Scientist: The target is a glutathione S-transferase from Pseudomonadota: MMTLYSGSTDPYSHRCRIVLFEKDMDFEIIDVDMHNKPEEIASISPSGKMPVLVERDLVLTESNIINEYIDERFPHPQLMPPDPVMRARARLVLFNFEHDLFTHVNTLEHSLGKASDKARQEIRDSLSQLTPILTKQKYLMNDEFSMLDVAIAPLLWRLEHYGIELPKMAAPVLKYRERLFSRPAFINALTPTEKALRK

The starting design is an 89-residue minibinder: MSRAQKFKIKLFSGKKGKKKRLKVAKKFIKFLKRKGNKKNAKVAKAVYLVIKNPKSPINPALLLFTEDLDDDLEDFMDDYGLDEDDLDD

Co-folded model of the target and the binder:
């Protein structure tokens, strides 16, 4: 039994929930209230950060590490490319998402005030760079849904909550996110609190 | 890397020569339109608009997923007598 300890509004936990629902397998999600954490969290996550995956005596942290493990354990549908060169390229883009986007997501998760305006601008600029790719293809890696789409989807869900407005030239990014949001696994992965973040 | 890939990275992700890169990118869009490649012309137009925005150059890692442009860029470079060194001026 695979168990995900998941923060109800946490964008990193959201990534892992999406993968679990995409994989059509048996899993359990334990919603962690960050104000009243279960005692077992301290032993399995010394940092106190979510998400945490537990499977028997395996304990994993870091959303992208967790998601690669799930993808290897349950290869249908395959979310990482099997080709070593494409797999390395995908990992490089995932790494760049952490630096170019999710560093600033972390800032906004701590404060939505004007002090975070630079973080908003950095996200706006970095998302606009996806426009050429999303002009030519349905998803980030190719015309099939992949781990790259998983990693970025929680940010795209939160744009309005973060106060980020994309420029007109980035309209393909907005069309792309609606394709992600329409997937049954994405819909099923949203918590009630996350549904409230948009509309 | 192929010469088309080196040219692509400098054209789209270069930090210098923005005015020259914009001029060359416009020529590439016209080349693609004359060739009848509407899909790649739209992609090249989207890249042009990102370069024109005065913020940041495109992260080269993202260009790895635009391989469809490489053959057209090679043809364009041959037709116009261009290489990556021409983007510095």

How does it sit?

Colleague: All the structures and binding effects here are computed, not measured. The binder's third helix lays V43, A46, V47 and V50 around target P132. In the following loop, N59 hydrogen-bonds to target D100 and Q129. From the fourth helix, L62 meets target Q129, L130 and I133, while F65 lies in a largely hydrophobic patch including target V93, M141 and L148. In the fifth helix, E67 and D68 form salt bridges with target R89 and K136, respectively.

Scientist: With that as the baseline, what does the first trial, V47Y, do?

Colleague: It is predicted to improve binding. Both valine and tyrosine touch target P132, but an aromatic ring may offer the proline a broader face. Elsewhere, binder T66 reaches target I133, while L64 eases off target R89 and D68 loses its salt bridge. V47Y enters the baseline.

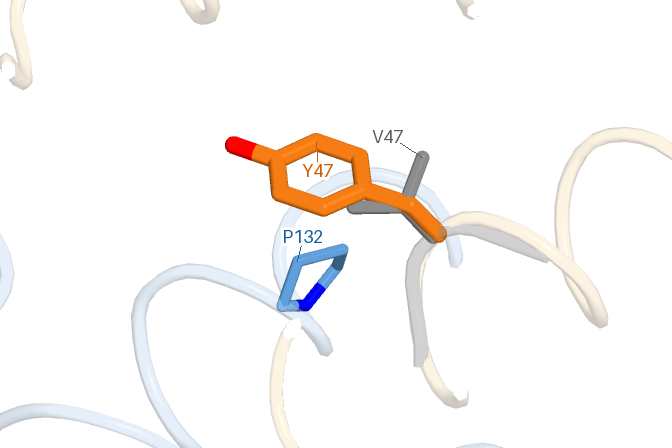
V47Y beside target P132, with the old side chain gray, the new one orange and the target's residues blue. Dashes in these pictures mark polar contacts in a single prediction; the text goes by what most predictions agree on, which may be fewer bonds.

Scientist: What about A46M/T66L?

Colleague: That variant is expected to be a weaker binder, so the baseline stays. Binder A46 sits against target T131 and P132, and loop residue T66 against target I133. The variant has no reliable placement, so its contacts are unknown. Crowding by larger side chains is plausible, but neither mutation can be singled out.

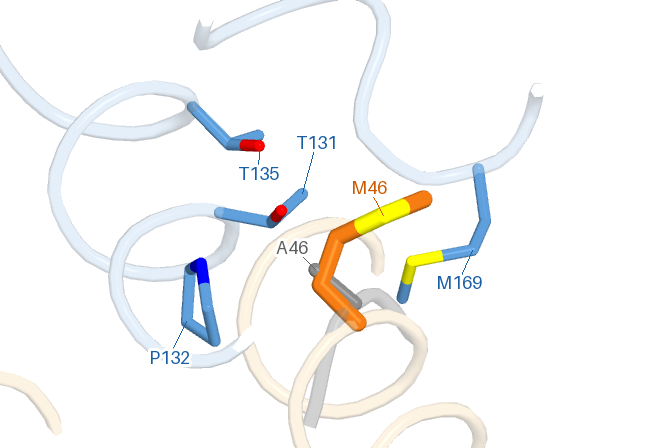
A46M with target T131, P132, T135 and M169.

Scientist: And V50S, in the third helix?

Colleague: It is predicted to impair binding greatly, and is dropped. Valine rests against target Q129 and P132, whereas the serine variant cannot be positioned with confidence. Serine is smaller and polar, so it probably gives up nonpolar surface that this spot needs.

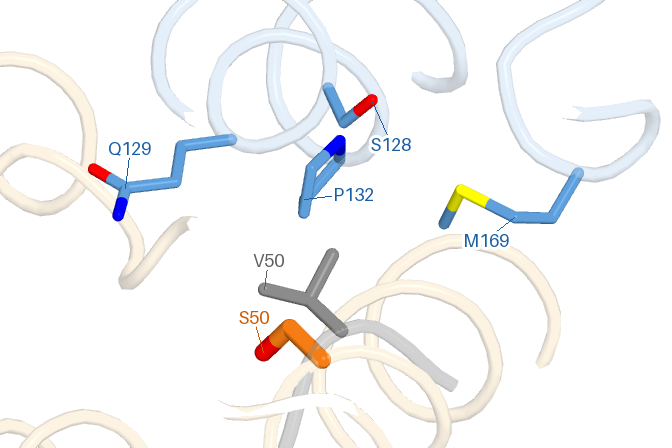
V50S, laid onto the earlier design's pose, near target S128, Q129, P132 and M169.

Scientist: How does L64H fare?

Colleague: A much stronger binder is expected. In the fourth helix, leucine only grazes target R89, while histidine lies against it and forms a hydrogen bond. A flat ring with polar atoms may suit arginine's flat, charged end better. Binder F65 also gains target I133, T66 reaches target K136, and the D68 salt bridge returns. L64H joins the baseline.

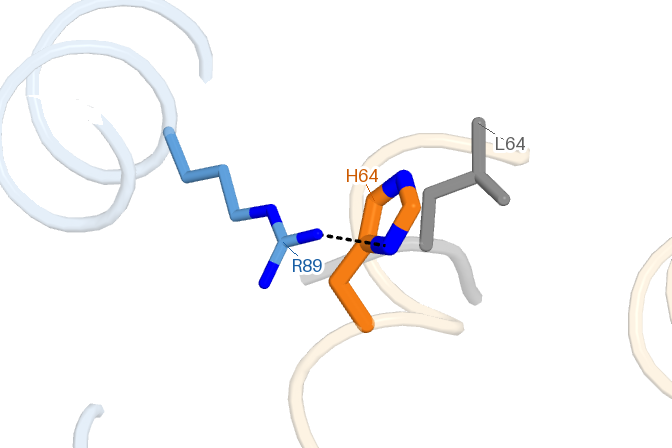
L64H beside target R89.

Scientist: What comes of V43L/E67Y?

Colleague: The pair is predicted to impair binding severely and is not kept. Binder V43 touches target P132, T135 and K136, but leucine misses T135. Tyrosine at 67 gives up the salt bridge to target R89 and finds no lasting partner. Binder N59 gains a hydrogen bond to target D100, but K39, A46 and L62 lose contacts. Removing the charge pair is a plausible cost, though the trial does not separate the mutations.

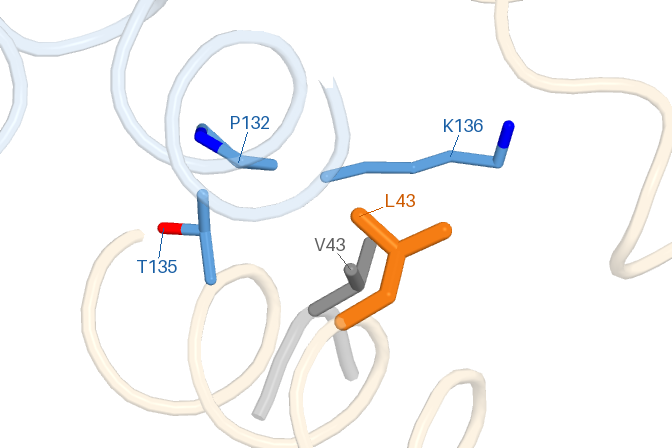
V43L with target P132, T135 and K136.

Scientist: And A46T/F65N?

Colleague: This is expected to be a far weaker binder, leaving the baseline unchanged. Binder F65 spans target M86, R89, V93, I133, M141 and L148, and A46 adjoins target T131 and P132. No dependable arrangement emerges for the variant. A small, polar asparagine probably covers the hydrophobic patch poorly, and threonine may crowd the alanine's place. Either or both could matter.

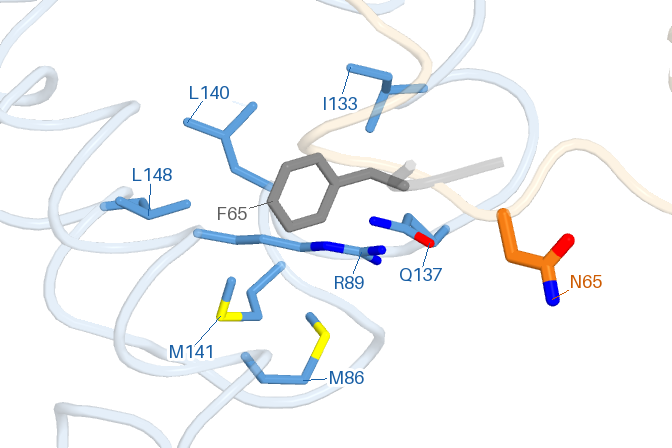
F65N among target M86, R89, I133, Q137, L140, M141 and L148.

Scientist: What does V43I/P54T do?

Colleague: It is predicted to improve binding greatly, and both mutations carry forward. Isoleucine at 43 keeps only target K136. In the loop, P54 has no stable partner, but threonine meets target D125. Hydrogen bonds appear from the binder's K55 backbone to target D125, S56 to target E122, and N59 to target D100. Replacing a rigid proline may let the loop settle along this acidic surface. Meanwhile, binder K39 lets go of target K136, and F65 of target M86.

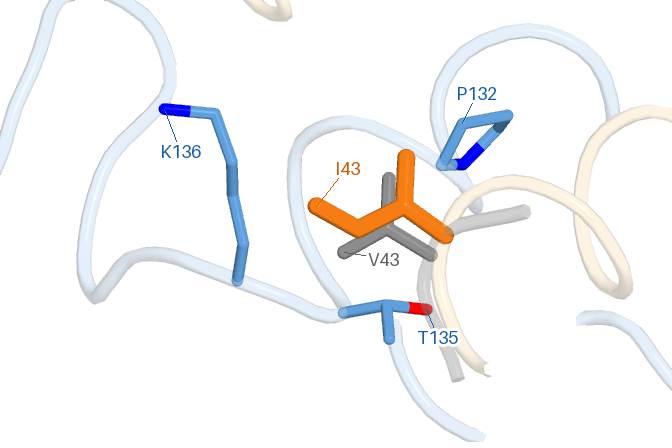
V43I with target P132, T135 and K136.

Scientist: How does F65Y compare with that baseline?

Colleague: Predicted binding is about the same, so phenylalanine stays. Both rings contact target V93, I133, M141 and L148, and the backbone hydrogen bond to target K136 persists. The patch seems to accommodate the added hydroxyl without rewarding it.

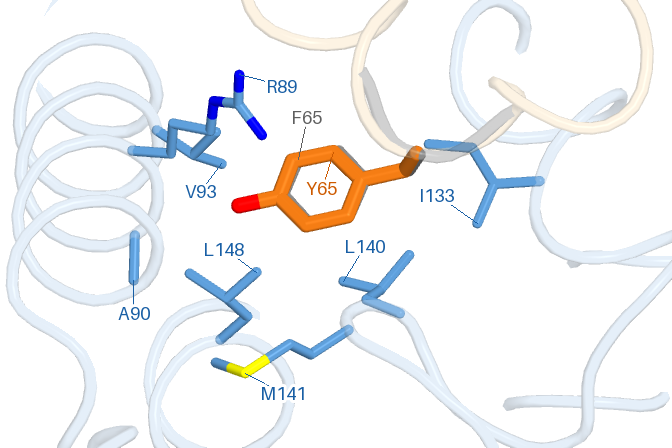
F65Y among target R89, A90, V93, I133, L140, M141 and L148.

Scientist: What if I43V restores the valine?

Colleague: Little change in binding is expected, and the baseline keeps isoleucine. Valine touches target P132 as well as K136. Binder K39 and F65 regain contacts, while S56 and the F65 backbone lose hydrogen bonds. This variant retains T54 without I43, which points to P54T as the source of the earlier predicted gain.

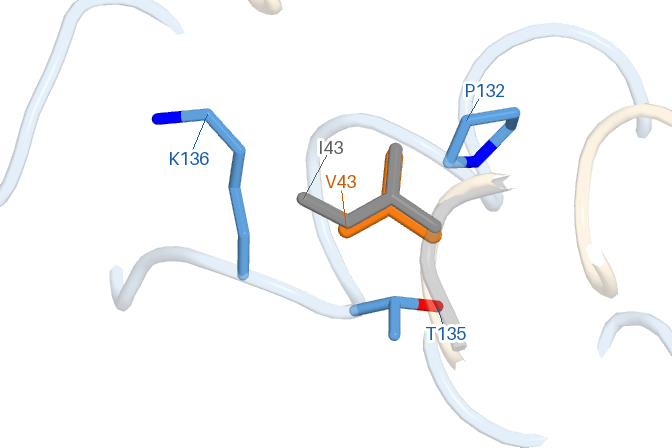
I43V with target P132, T135 and K136.

Scientist: What about I43L/F65M?

Colleague: Together they are predicted to impair binding, and neither is kept. Leucine adds target P132 to its K136 contact. Methionine reaches the same hydrophobic residues as phenylalanine, but the backbone hydrogen bond to target K136 goes, as do contacts from binder A46, S56 and H64. A flexible chain may fill the patch less well than a ring, although leucine could also be responsible.

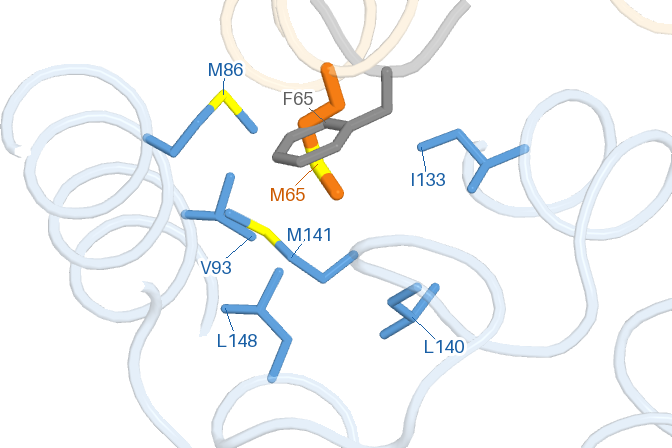
F65M among target M86, V93, I133, L140, M141 and L148.

Scientist: And H64Y?

Colleague: It is expected to bind about equally well, so histidine remains. In this baseline, histidine leans on target R89 without the earlier hydrogen bond, and tyrosine does likewise. That suggests a flat ring against the arginine matters more than that particular bond.

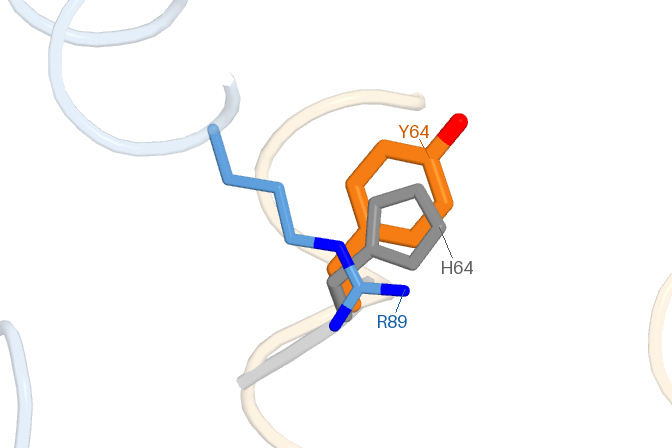
H64Y beside target R89.

Scientist: What happens with I43M?

Colleague: A weaker binder is expected, and the mutation is set aside. Methionine keeps target K136 and adds P132, and binder F65 gains target R89. However, S56 and the F65 backbone lose their hydrogen bonds, and T66 leaves target P132. Those same bonds vanish with valine at no predicted cost, so the contacts do not fully explain this. Compact side chains branched near the backbone may simply fit better.

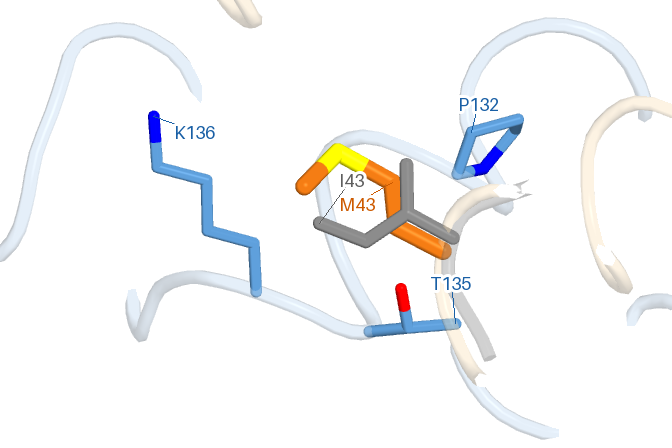
I43M with target P132, T135 and K136.

Scientist: How about V50M?

Colleague: That mutation is predicted to impair binding, so valine stays. Valine touches target Q129, P132 and M169, while methionine keeps only Q129. Binder N59 and L62 also lose their contacts with that glutamine. Taken with serine, this suggests the site needs both nonpolar character and a compact shape.

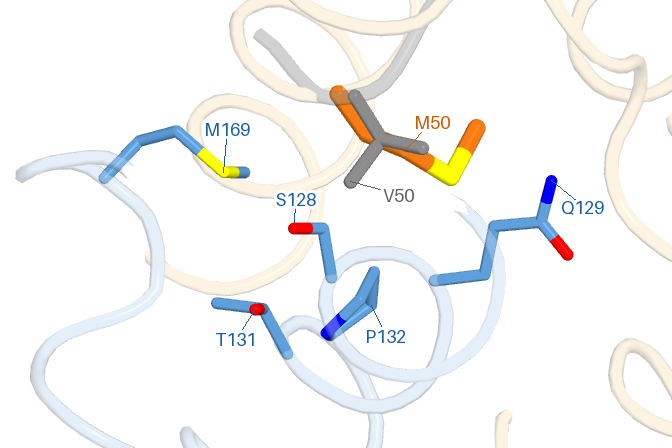
V50M near target S128, Q129, T131, P132 and M169.

Scientist: What does I58Y do in the loop?

Colleague: It leaves predicted binding essentially unchanged and is not adopted. Tyrosine preserves isoleucine's contact with target Q129 and adds a hydrogen bond to its backbone, but binder T66 comes away from target P132 and K136. The gain and losses may offset each other.

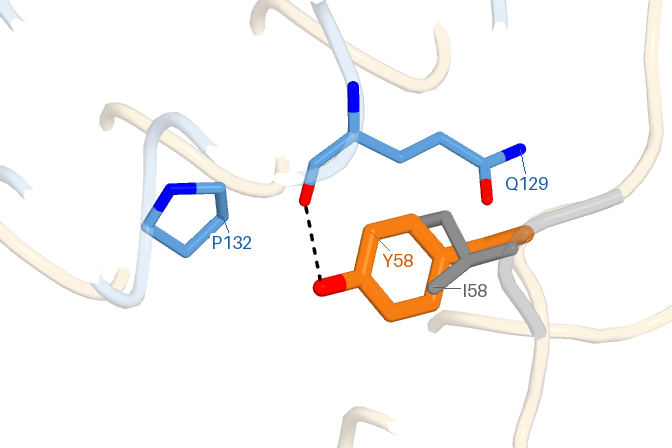
I58Y beside target Q129 and P132.

Scientist: And I58M?

Colleague: The variant is expected to bind much like the baseline, which stands. Methionine also rests on target Q129, while binder T66 loses target K136. Position 58 appears to tolerate large side chains of quite different shapes.

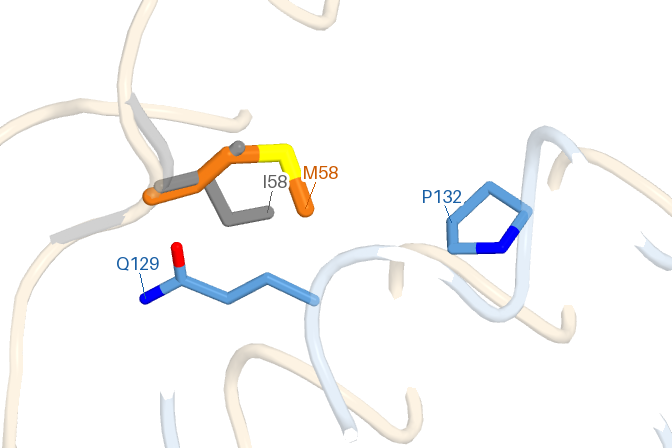
I58M beside target Q129 and P132.

Scientist: How does L62Y/F65R fare?

Colleague: It is predicted to impair binding sharply and is not carried forward. Binder L62 contacts target V93, Q129, L130 and I133. Tyrosine loses I133 but adds target N96, F97 and D100, hydrogen-bonding to the aspartate. Arginine at 65 keeps the backbone bond to target K136 yet abandons the hydrophobic patch, and binder A46, S56 and T66 lose contacts. A charge probably suits that patch poorly, though the bulkier tyrosine may share the cost.

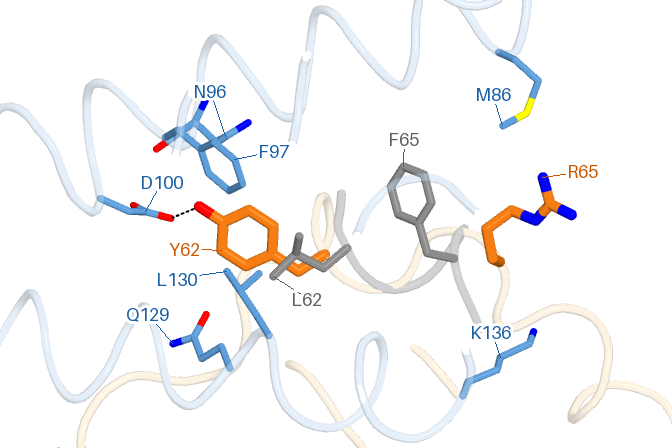
L62Y/F65R among target M86, N96, F97, D100, Q129, L130 and K136.

Scientist: Which design comes out best overall?

Colleague: The one carrying V43I/V47Y/P54T/L64H, which is expected to be a much stronger binder than the start and has a confidently modelled interface. Its sequence is: MSRAQKFKIKLFSGKKGKKKRLKVAKKFIKFLKRKGNKKNAKIAKAYYLVIKNTKSPINPALLHFTEDLDDDLEDFMDDYGLDEDDLDD

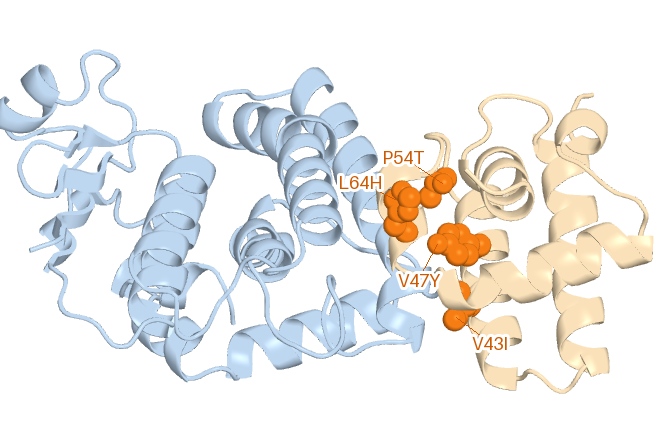
The final complex, with the target pale blue, the binder pale orange and side chains that differ from the start as orange spheres.

Scientist: So what does this target want from a binder?

Colleague: The predictions favor a close nonpolar fit with polar contacts around it. Near target P132, that means tyrosine at binder position 47, valine at 50, and valine or isoleucine at 43. The hydrophobic surface around target V93 and I133 takes leucine at 62 and phenylalanine or tyrosine at 65. Target R89 favors a ring at 64, histidine or tyrosine. Threonine at 54 accompanies loop hydrogen bonds to target D100, E122 and D125, while position 58 is permissive.

The predictions argue against serine or methionine at 50 and methionine at 43. They also favor keeping binder A46 small, E67 acidic, L62 and T66 as they are, and position 65 aromatic, though that evidence is less certain because those losses come from paired mutations.